# Reading a nanobody interface with an IDEAL domain-containing protein

The starting design is a nanobody (VHH) that sits against a largely helical surface of an IDEAL domain-containing protein from Bacilli.

Target sequence: MGNLIVADQKGIQFQCLSHGYKKENLVCHSLFLKQGELLTITNRKKYIVNVGWFILIQTNNNIEEFVFVEELEEALNNEQIMDEIDCMLKISSISYYLDQSLVSRNKEEFLKFSALRNELAFLYEQLSGKVLIES

Starting nanobody: EVQLVESGGGLVQPGGSLRLSCAASGFTYWFSKDSWVRQAPGKGLEWIGRIKNDGTITYNPSLKSLVTISRDNSKNTLYLQMNSLRAEDTATYYCARSEISEEGLQNIWGQGTTVTVSS

The two are predicted to dock like this:
Amino acid sequence: MGNLIVADQKGIQFQCLSHGYKKENLVCHSLFLKQGELLTITNRKKYIVNVGWFILIQTNNNIEEFVFVEELEEALNNEQIMDEIDCMLKISSISYYLDQSLVSRNKEEFLKFSALRNELAFLYEQLSGKVLIES
Amino acid sequence: EVQLVESGGGLVQPGGSLRLSCAASGFTYWFSKDSWVRQAPGKGLEWIGRIKNDGTITYNPSLKSLVTISRDNSKNTLYLQMNSLRAEDTATYYCARSEISEEGLQNIWGQGTTVTVSS
């Protein structure tokens, strides 16, 4: 089991199963997760005929919801939610551009990338429980 | 159960090229992300890049001019092409997969393959 973190500054909203077992009687509700909230994807799943798969997630606030798998996949593709490796890759990228802004003496880019790096470092530390160590 | 097996490592001269392979067993998943990572002797992990289920690739920008990640879905194999190799590229190279399956989120690592760049 791995952990995921909501990385999008606007947060993310998922459609979740309330009840029903087929498209004609399906009732859903919205779950909003703000930036920095943690979630785990479990092995519990439900199939809704003519709609698709829902999978149970658990949040760090003890919320359990069956989330539509296609929305979860989209969020992972768009990096609205991230795993530890996504965080490390983004931190590496931002650190590179931060260094480039010092070489070019671009104050605006330096401040921008410095803020982004601090934000991602915070997310990484929340997700991993590790302190980000400068490479 | 999924297993990842790297191959293609070995000794190569400076300026040379090498292609690493990562063969994955099994393939019936909703979503996966595949990554290349390396660890030089006595150093921490350095992420090279990641390819997502939709084919989008993100590279570590300090390495992107030296490497190319690709995937052959028909062979369930991930590739890392490395060019213009230098002594500092000496490392153990790992592939890793994060996947969402019927068993939930799974993180899978290969055993690693060693690349030595030396005259």
């Amino acid at each position: 089991m791995g952990n995921l973190i909501v990385a999008d500054q606007k947060g993310i909203q998922f459609q979740c199963l309330s009840h029903g077992y087929k498209k004609e009687n399906l009732v859903c509700h919205s779950l909003f997760l703000k930036q920095g909230e943690l979630l785990t994807i479990t092995n519990r799943k439900k199939y809704i005929v003519n709609v698709g798969w829902f999978i149970l997630i658990q949040t760090n606030n003890n919320i359990e919801e069956f989330v539509f798998v296609e929305e979860l996949e989209e969020a992972l593709n768009n990096e609205q939610i991230m795993d530890e490796i996504d965080c490390m890759l983004k931190i590496s990228s931002i650190s590179y551009y931060l260094d480039q802004s010092l070489v070019s003496r671009n104050k605006e880019e330096f401040l921008k990338f410095s803020a982004l790096r601090n934000e991602l470092a915070f997310l990484y530390e929340q997700l991993s429980g590790k302190v980000l160590i400068e490479s | 159960e999924v297993q990842l097996v790297e191959s293609g490592g070995g000794l190569v001269q400076p300026g040379g090229s090498l292609r690493l392979s990562c063969a994955a067993s099994g393939f019936t998943y909703w979503f996966s992300k595949d990554s290349w990572v390396r660890q030089a002797p006595g150093k921490g992990l350095e992420w090279i890049g990641r390819i997502k289920n939709d084919g989008t690739i993100t590279y570590n920008p300090s390495l992107k001019s030296l490497v190319t990640i690709s995937r052959d879905n028909s062979k369930n194999t991930l590739y890392l092409q490395m060019n213009s190799l230098r002594a500092e590229d000496t490392a153990t190279y790992y592939c890793a997969r994060s996947e969402i399956s019927e068993e939930g989120l799974q993180n899978i690592w290969g055993q690693g393959t060693t690349v030595t760049v030396s005259s």

All structures and changes in binding described here come from computational prediction, not from laboratory measurement. Residues are numbered sequentially along each chain rather than by an antibody scheme.

In CDR1, W30 lies against target K45, W53, I55 and V69, and F31 against target E73, L76 and N77. The nanobody's K33, R50 and K52 face an acidic patch formed by target E79, D83 and D86. In CDR3, I100 meets target I41 and L76, while L105 meets target L4. Framework residues W47, P61 and S62 rest along the target's helical stretch from I85 to Y96.

## 1. R50->W and I100->F

Together, R50->W in CDR2 and I100->F in CDR3 are predicted to be strongly deleterious relative to the start. Tryptophan still covers target I85 and L89, but cannot replace arginine's salt bridges to target D83 and D86. F100 keeps target I41 and loses L76, while the nanobody's W30 loses much of its packing. Lost charge pairing is a plausible cause, though neither mutation is tested alone.

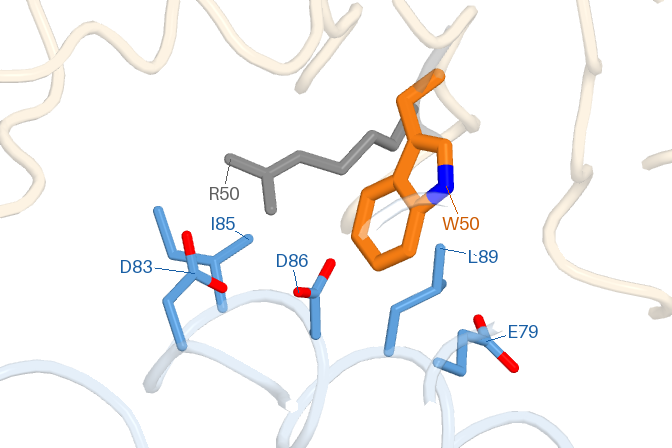
R50->W near target D83, I85, D86 and L89, with the old side chain in gray, the new one in orange and target residues in blue. Throughout, dashed lines are the polar contacts of just the one model drawn; the description keeps to bonds found in a majority of the models.

## 2. F31->Y

F31->Y in CDR1 is predicted to be beneficial. The ring keeps its place against target E73, L76 and N77, and the added hydroxyl allows a hydrogen bond to N77. The nanobody's K33 also gains a salt bridge to target D83. The benefit probably comes from adding polar contact without sacrificing packing. This candidate becomes the best design so far, and Y31 is carried forward.

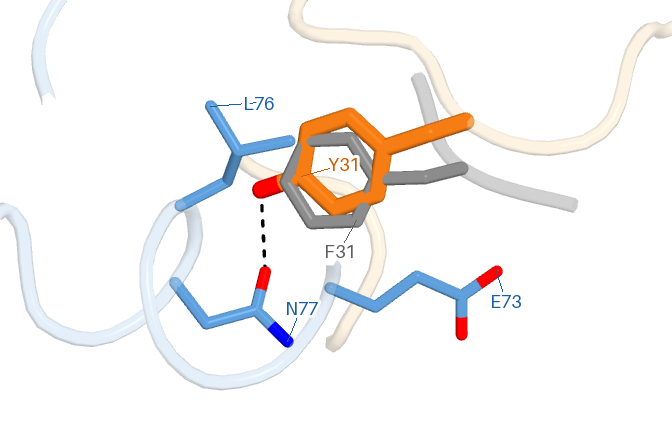
F31->Y beside target E73, L76 and N77.

## 3. W30->S

The CDR1 mutation W30->S is predicted to be deleterious. In the best design so far, tryptophan rests on target K45 and I55. Serine gives these up for a hydrogen bond to target E73, which seems a poor exchange for the surface a large ring can bury. W30 stays.

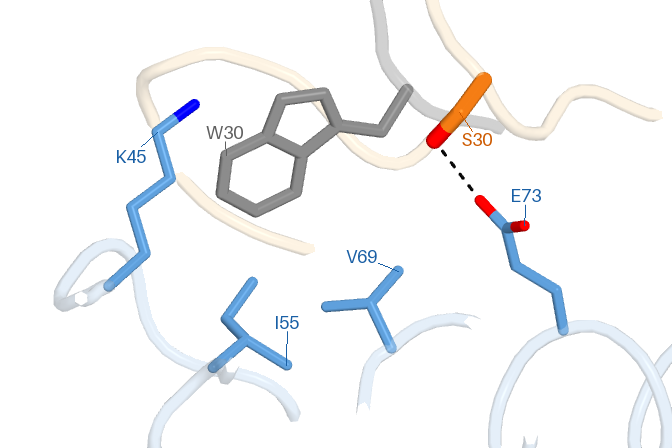
W30->S with target K45, I55, V69 and E73.

## 4. W30->F

At the same position, W30->F is predicted to be neutral. Phenylalanine retains target K45 and meets W53 and V69 in place of I55. Set beside the serine result, this suggests that the patch favors a sizable ring without requiring tryptophan specifically. The mutation is not kept.

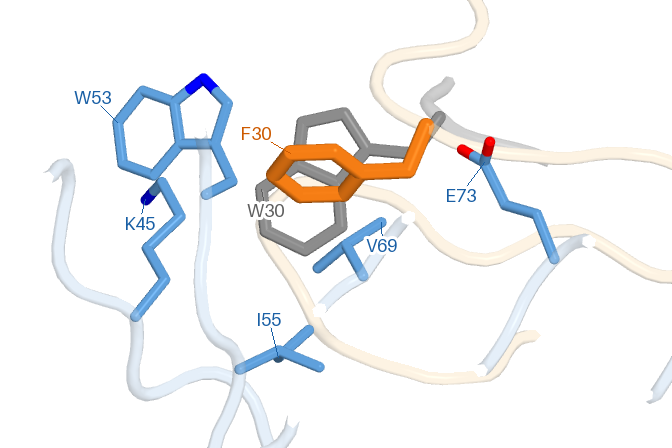
W30->F among target K45, W53, I55 and V69.

## 5. E102->H

E102->H in CDR3 is predicted to be neutral. Glutamate only grazes target N43, whereas histidine makes a backbone-mediated hydrogen bond with it. Meanwhile, the nanobody's K33 loses its salt bridge to target D83, and its L105 leaves target G2. These gains and losses may cancel, and E102 remains.

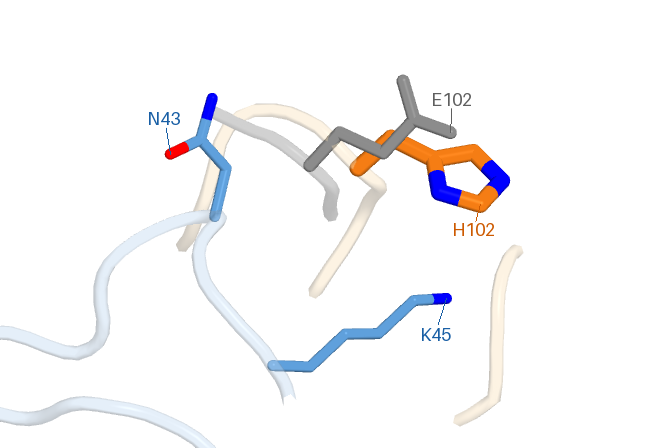
E102->H near target N43 and K45.

## 6. S35->P and E103->Q

Combining S35->P in CDR1 with E103->Q in CDR3 is predicted to be deleterious. Proline makes fuller contact with target I85 than serine does, and position 103 remains marginal. However, the nanobody's Y31 loses its hydrogen bond to target N77, and its R50 trades target D83 and I85 for E79. Proline's constrained backbone could disturb these residues, but the pairing leaves the cause open. Neither mutation is retained.

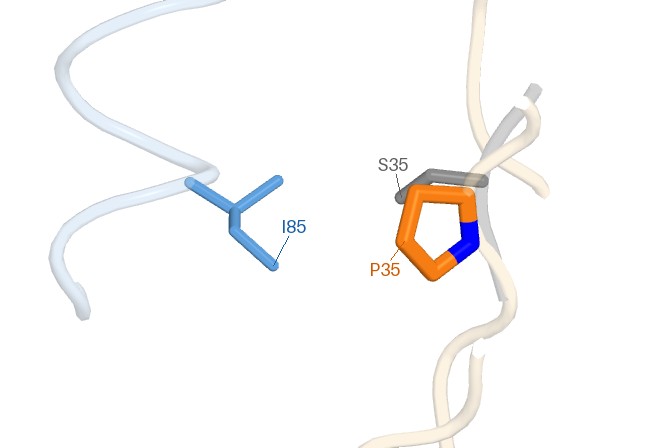
S35->P next to target I85.

## 7. S35->W and N53->L

The pair S35->W in CDR1 and N53->L in CDR2 is predicted to be strongly deleterious. Where serine scarcely reaches target I85, tryptophan presses on both I85 and L89. Leucine loses asparagine's faint contact with target N77. The whole nanobody shifts, pulling its Y31 off target N77 and its W47 off target I85 and M88. Excess bulk at position 35 is a reasonable but unisolated explanation, and the pair is set aside.

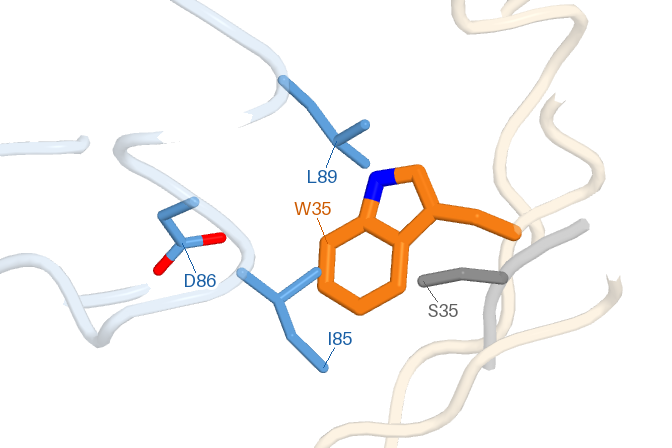
S35->W with target I85, D86 and L89.

## 8. E102->D

Shortening the side chain with E102->D is predicted to be neutral. In place of a glancing contact with target N43, aspartate forms a salt bridge to target K45. The nanobody's K33 exchanges its bridge to target D83 for a hydrogen bond to the backbone of target L76. With histidine also neutral, position 102 appears tolerant, and glutamate stays.

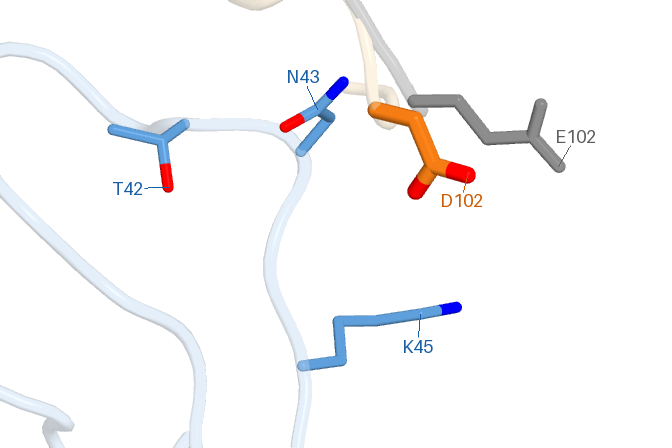
E102->D near target T42, N43 and K45.

## 9. I100->V

The CDR3 mutation I100->V is predicted to be neutral. Valine is one carbon smaller but still reaches target I41, which probably preserves the useful nonpolar contact. The nanobody's L105 loses touch with target G2 at no evident cost. The best design so far is unchanged.

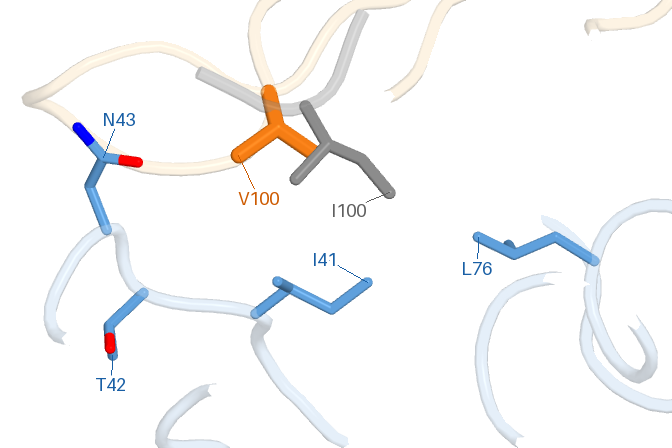
I100->V with target I41, T42, N43 and L76.

## 10. R50->P

In CDR2, R50->P is predicted to be deleterious. Arginine's salt bridges to target D83 and D86 disappear along with its packing against I85, and proline makes no lasting contact. The nanobody's Y31 also loses its hold on target N77. This supports a long, positive side chain at position 50, although proline may also distort the backbone. R50 stays.

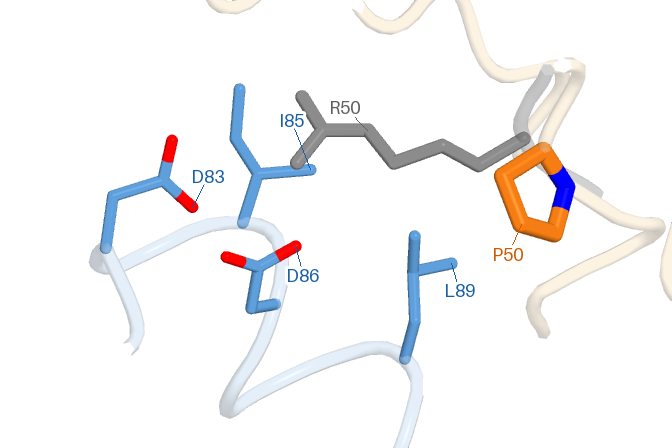
R50->P opposite target D83, I85, D86 and L89.

## 11. L105->Y

L105->Y in CDR3 is predicted to be beneficial. Leucine touches only target G2 and L4. Tyrosine keeps these, extends to target I41, L76 and D83, and hydrogen-bonds to D83, while its backbone bonds to the backbones of target G2 and I41. A ring with a polar tip seems well matched to a nonpolar patch bordered by an acid. The nanobody's I100 also gains target L72 and E73, though some contacts elsewhere lapse. Y105 joins Y31 in the best design so far.

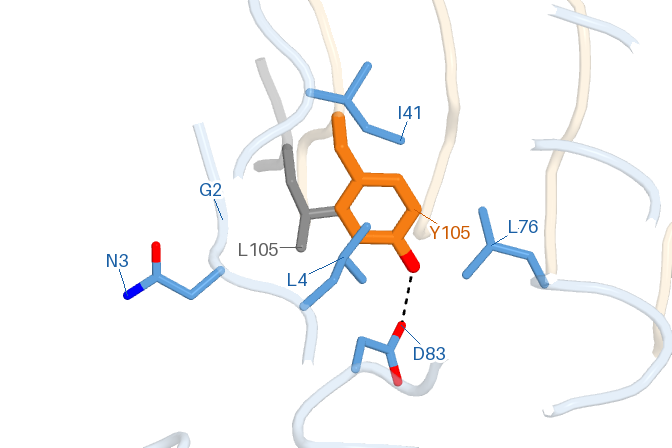
L105->Y among target G2, L4, I41, L76 and D83.

## 12. K52->L

The CDR2 mutation K52->L is predicted to be neutral. Leucine still lies against target N77 but cannot make lysine's hydrogen bond to its backbone. Elsewhere, the nanobody's R50 switches from target D83 to E79, and its E102 pairs with target K45. Such rearrangements may offset the loss. K52 is retained.

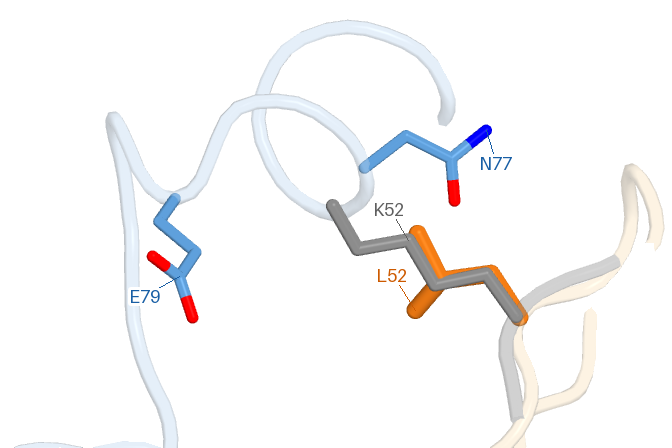
K52->L beside target N77 and E79.

## 13. I100->G and Y105->M

Making I100->G and Y105->M together in CDR3 is predicted to be deleterious. Glycine has no side chain to replace isoleucine against target I41, L72, E73 and L76. Methionine holds target I41 and adds a backbone-mediated bond with N3, but lacks tyrosine's broad packing and hydrogen bond to target D83. Either loss could matter, and neither mutation is kept.

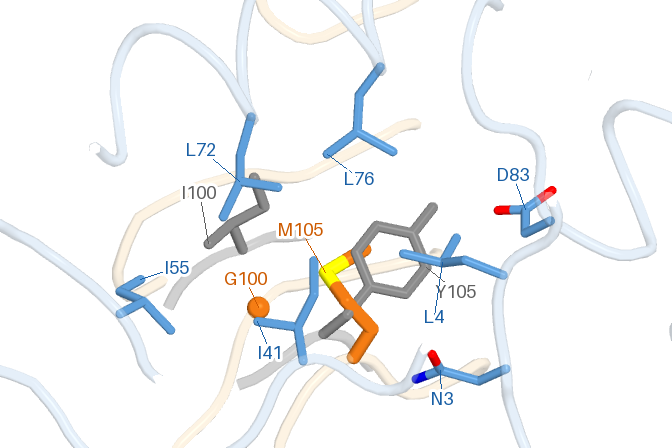
Y105->M and I100->G near target N3, L4, I41, L72, L76 and D83.

## 14. I100->W and G104->Y

The CDR3 combination I100->W and G104->Y is predicted to be deleterious. Tryptophan keeps isoleucine's partners and adds target I55 and V69, while Y104, like glycine before it, only skims the target. The extra packing does not explain the outcome. The nanobody's Y105 loses its backbone bond to target I41, so added bulk or the loss of a flexible glycine may strain the loop. The pair is dropped.

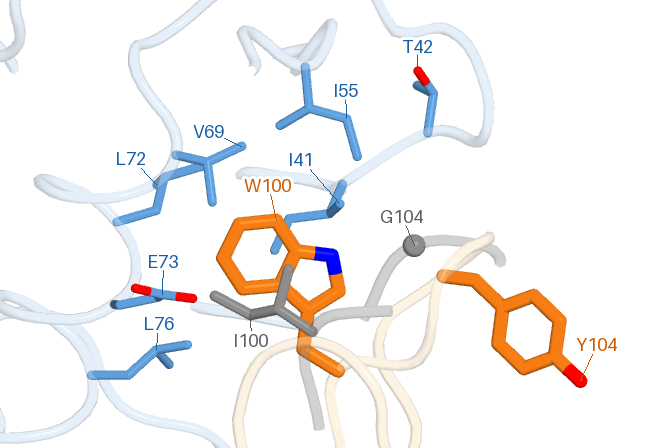
I100->W and G104->Y with target I41, I55, V69, L72, E73 and L76.

## 15. I100->L and N107->I

Pairing I100->L with N107->I in CDR3 is predicted to be beneficial. Leucine keeps target I41 and L76 but gives up L72 and E73. I107 settles against target D83 and I85, which asparagine only brushes, and the nanobody's W30 regains target I55. Nonpolar contact with target I85 may help, but the credit cannot be divided between the mutations. Y105 again loses its backbone bond to target I41, so that loss alone is unlikely to explain the previous candidate. Both mutations are carried forward.

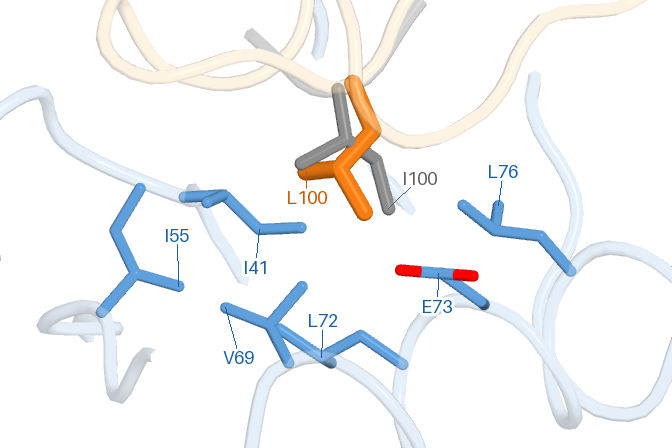
I100->L near target I41, L72, E73 and L76.

## What this target wants from a binder

The best design overall carries F31->Y, I100->L, L105->Y and N107->I. Together they are predicted to be strongly beneficial relative to the start, and the interface is modelled with confidence.

Final nanobody: EVQLVESGGGLVQPGGSLRLSCAASGFTYWYSKDSWVRQAPGKGLEWIGRIKNDGTITYNPSLKSLVTISRDNSKNTLYLQMNSLRAEDTATYYCARSELSEEGYQIIWGQGTTVTVSS

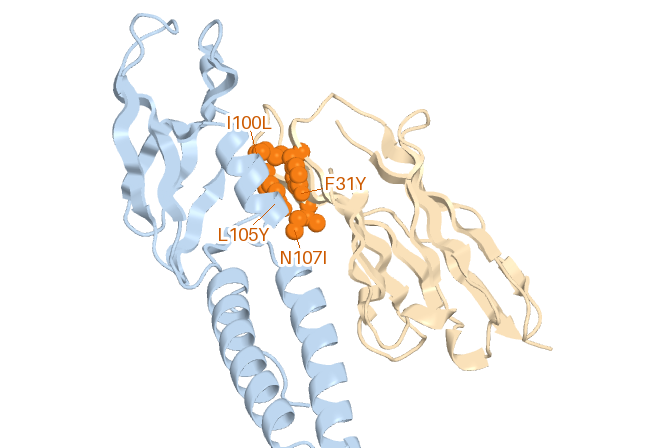
The final complex, with the target in pale blue, the nanobody in pale orange and side chains that differ from the start as orange spheres.

The predictions favor tyrosines at nanobody positions 31 and 105, where ring packing comes with a hydrogen bond to target N77 or D83, respectively. They also favor an aromatic residue at 30 over target W53 and V69, and arginine at 50 facing target D83 and D86, alongside the nanobody's K33. A medium-sized aliphatic residue suits position 100 against target I41 and L76, and the best combination has leucine there with isoleucine at 107. Positions 52 and 102 tolerate the replacements tried.

The predictions disfavor shrinking the nanobody's W30 to serine or giving up its R50. With less certainty, because these mutations come in pairs, they also argue against proline or tryptophan at 35, glycine or an aromatic ring at 100, tyrosine at 104 and methionine at 105. Extra contact appears most useful when it leaves the nanobody's overall seating intact.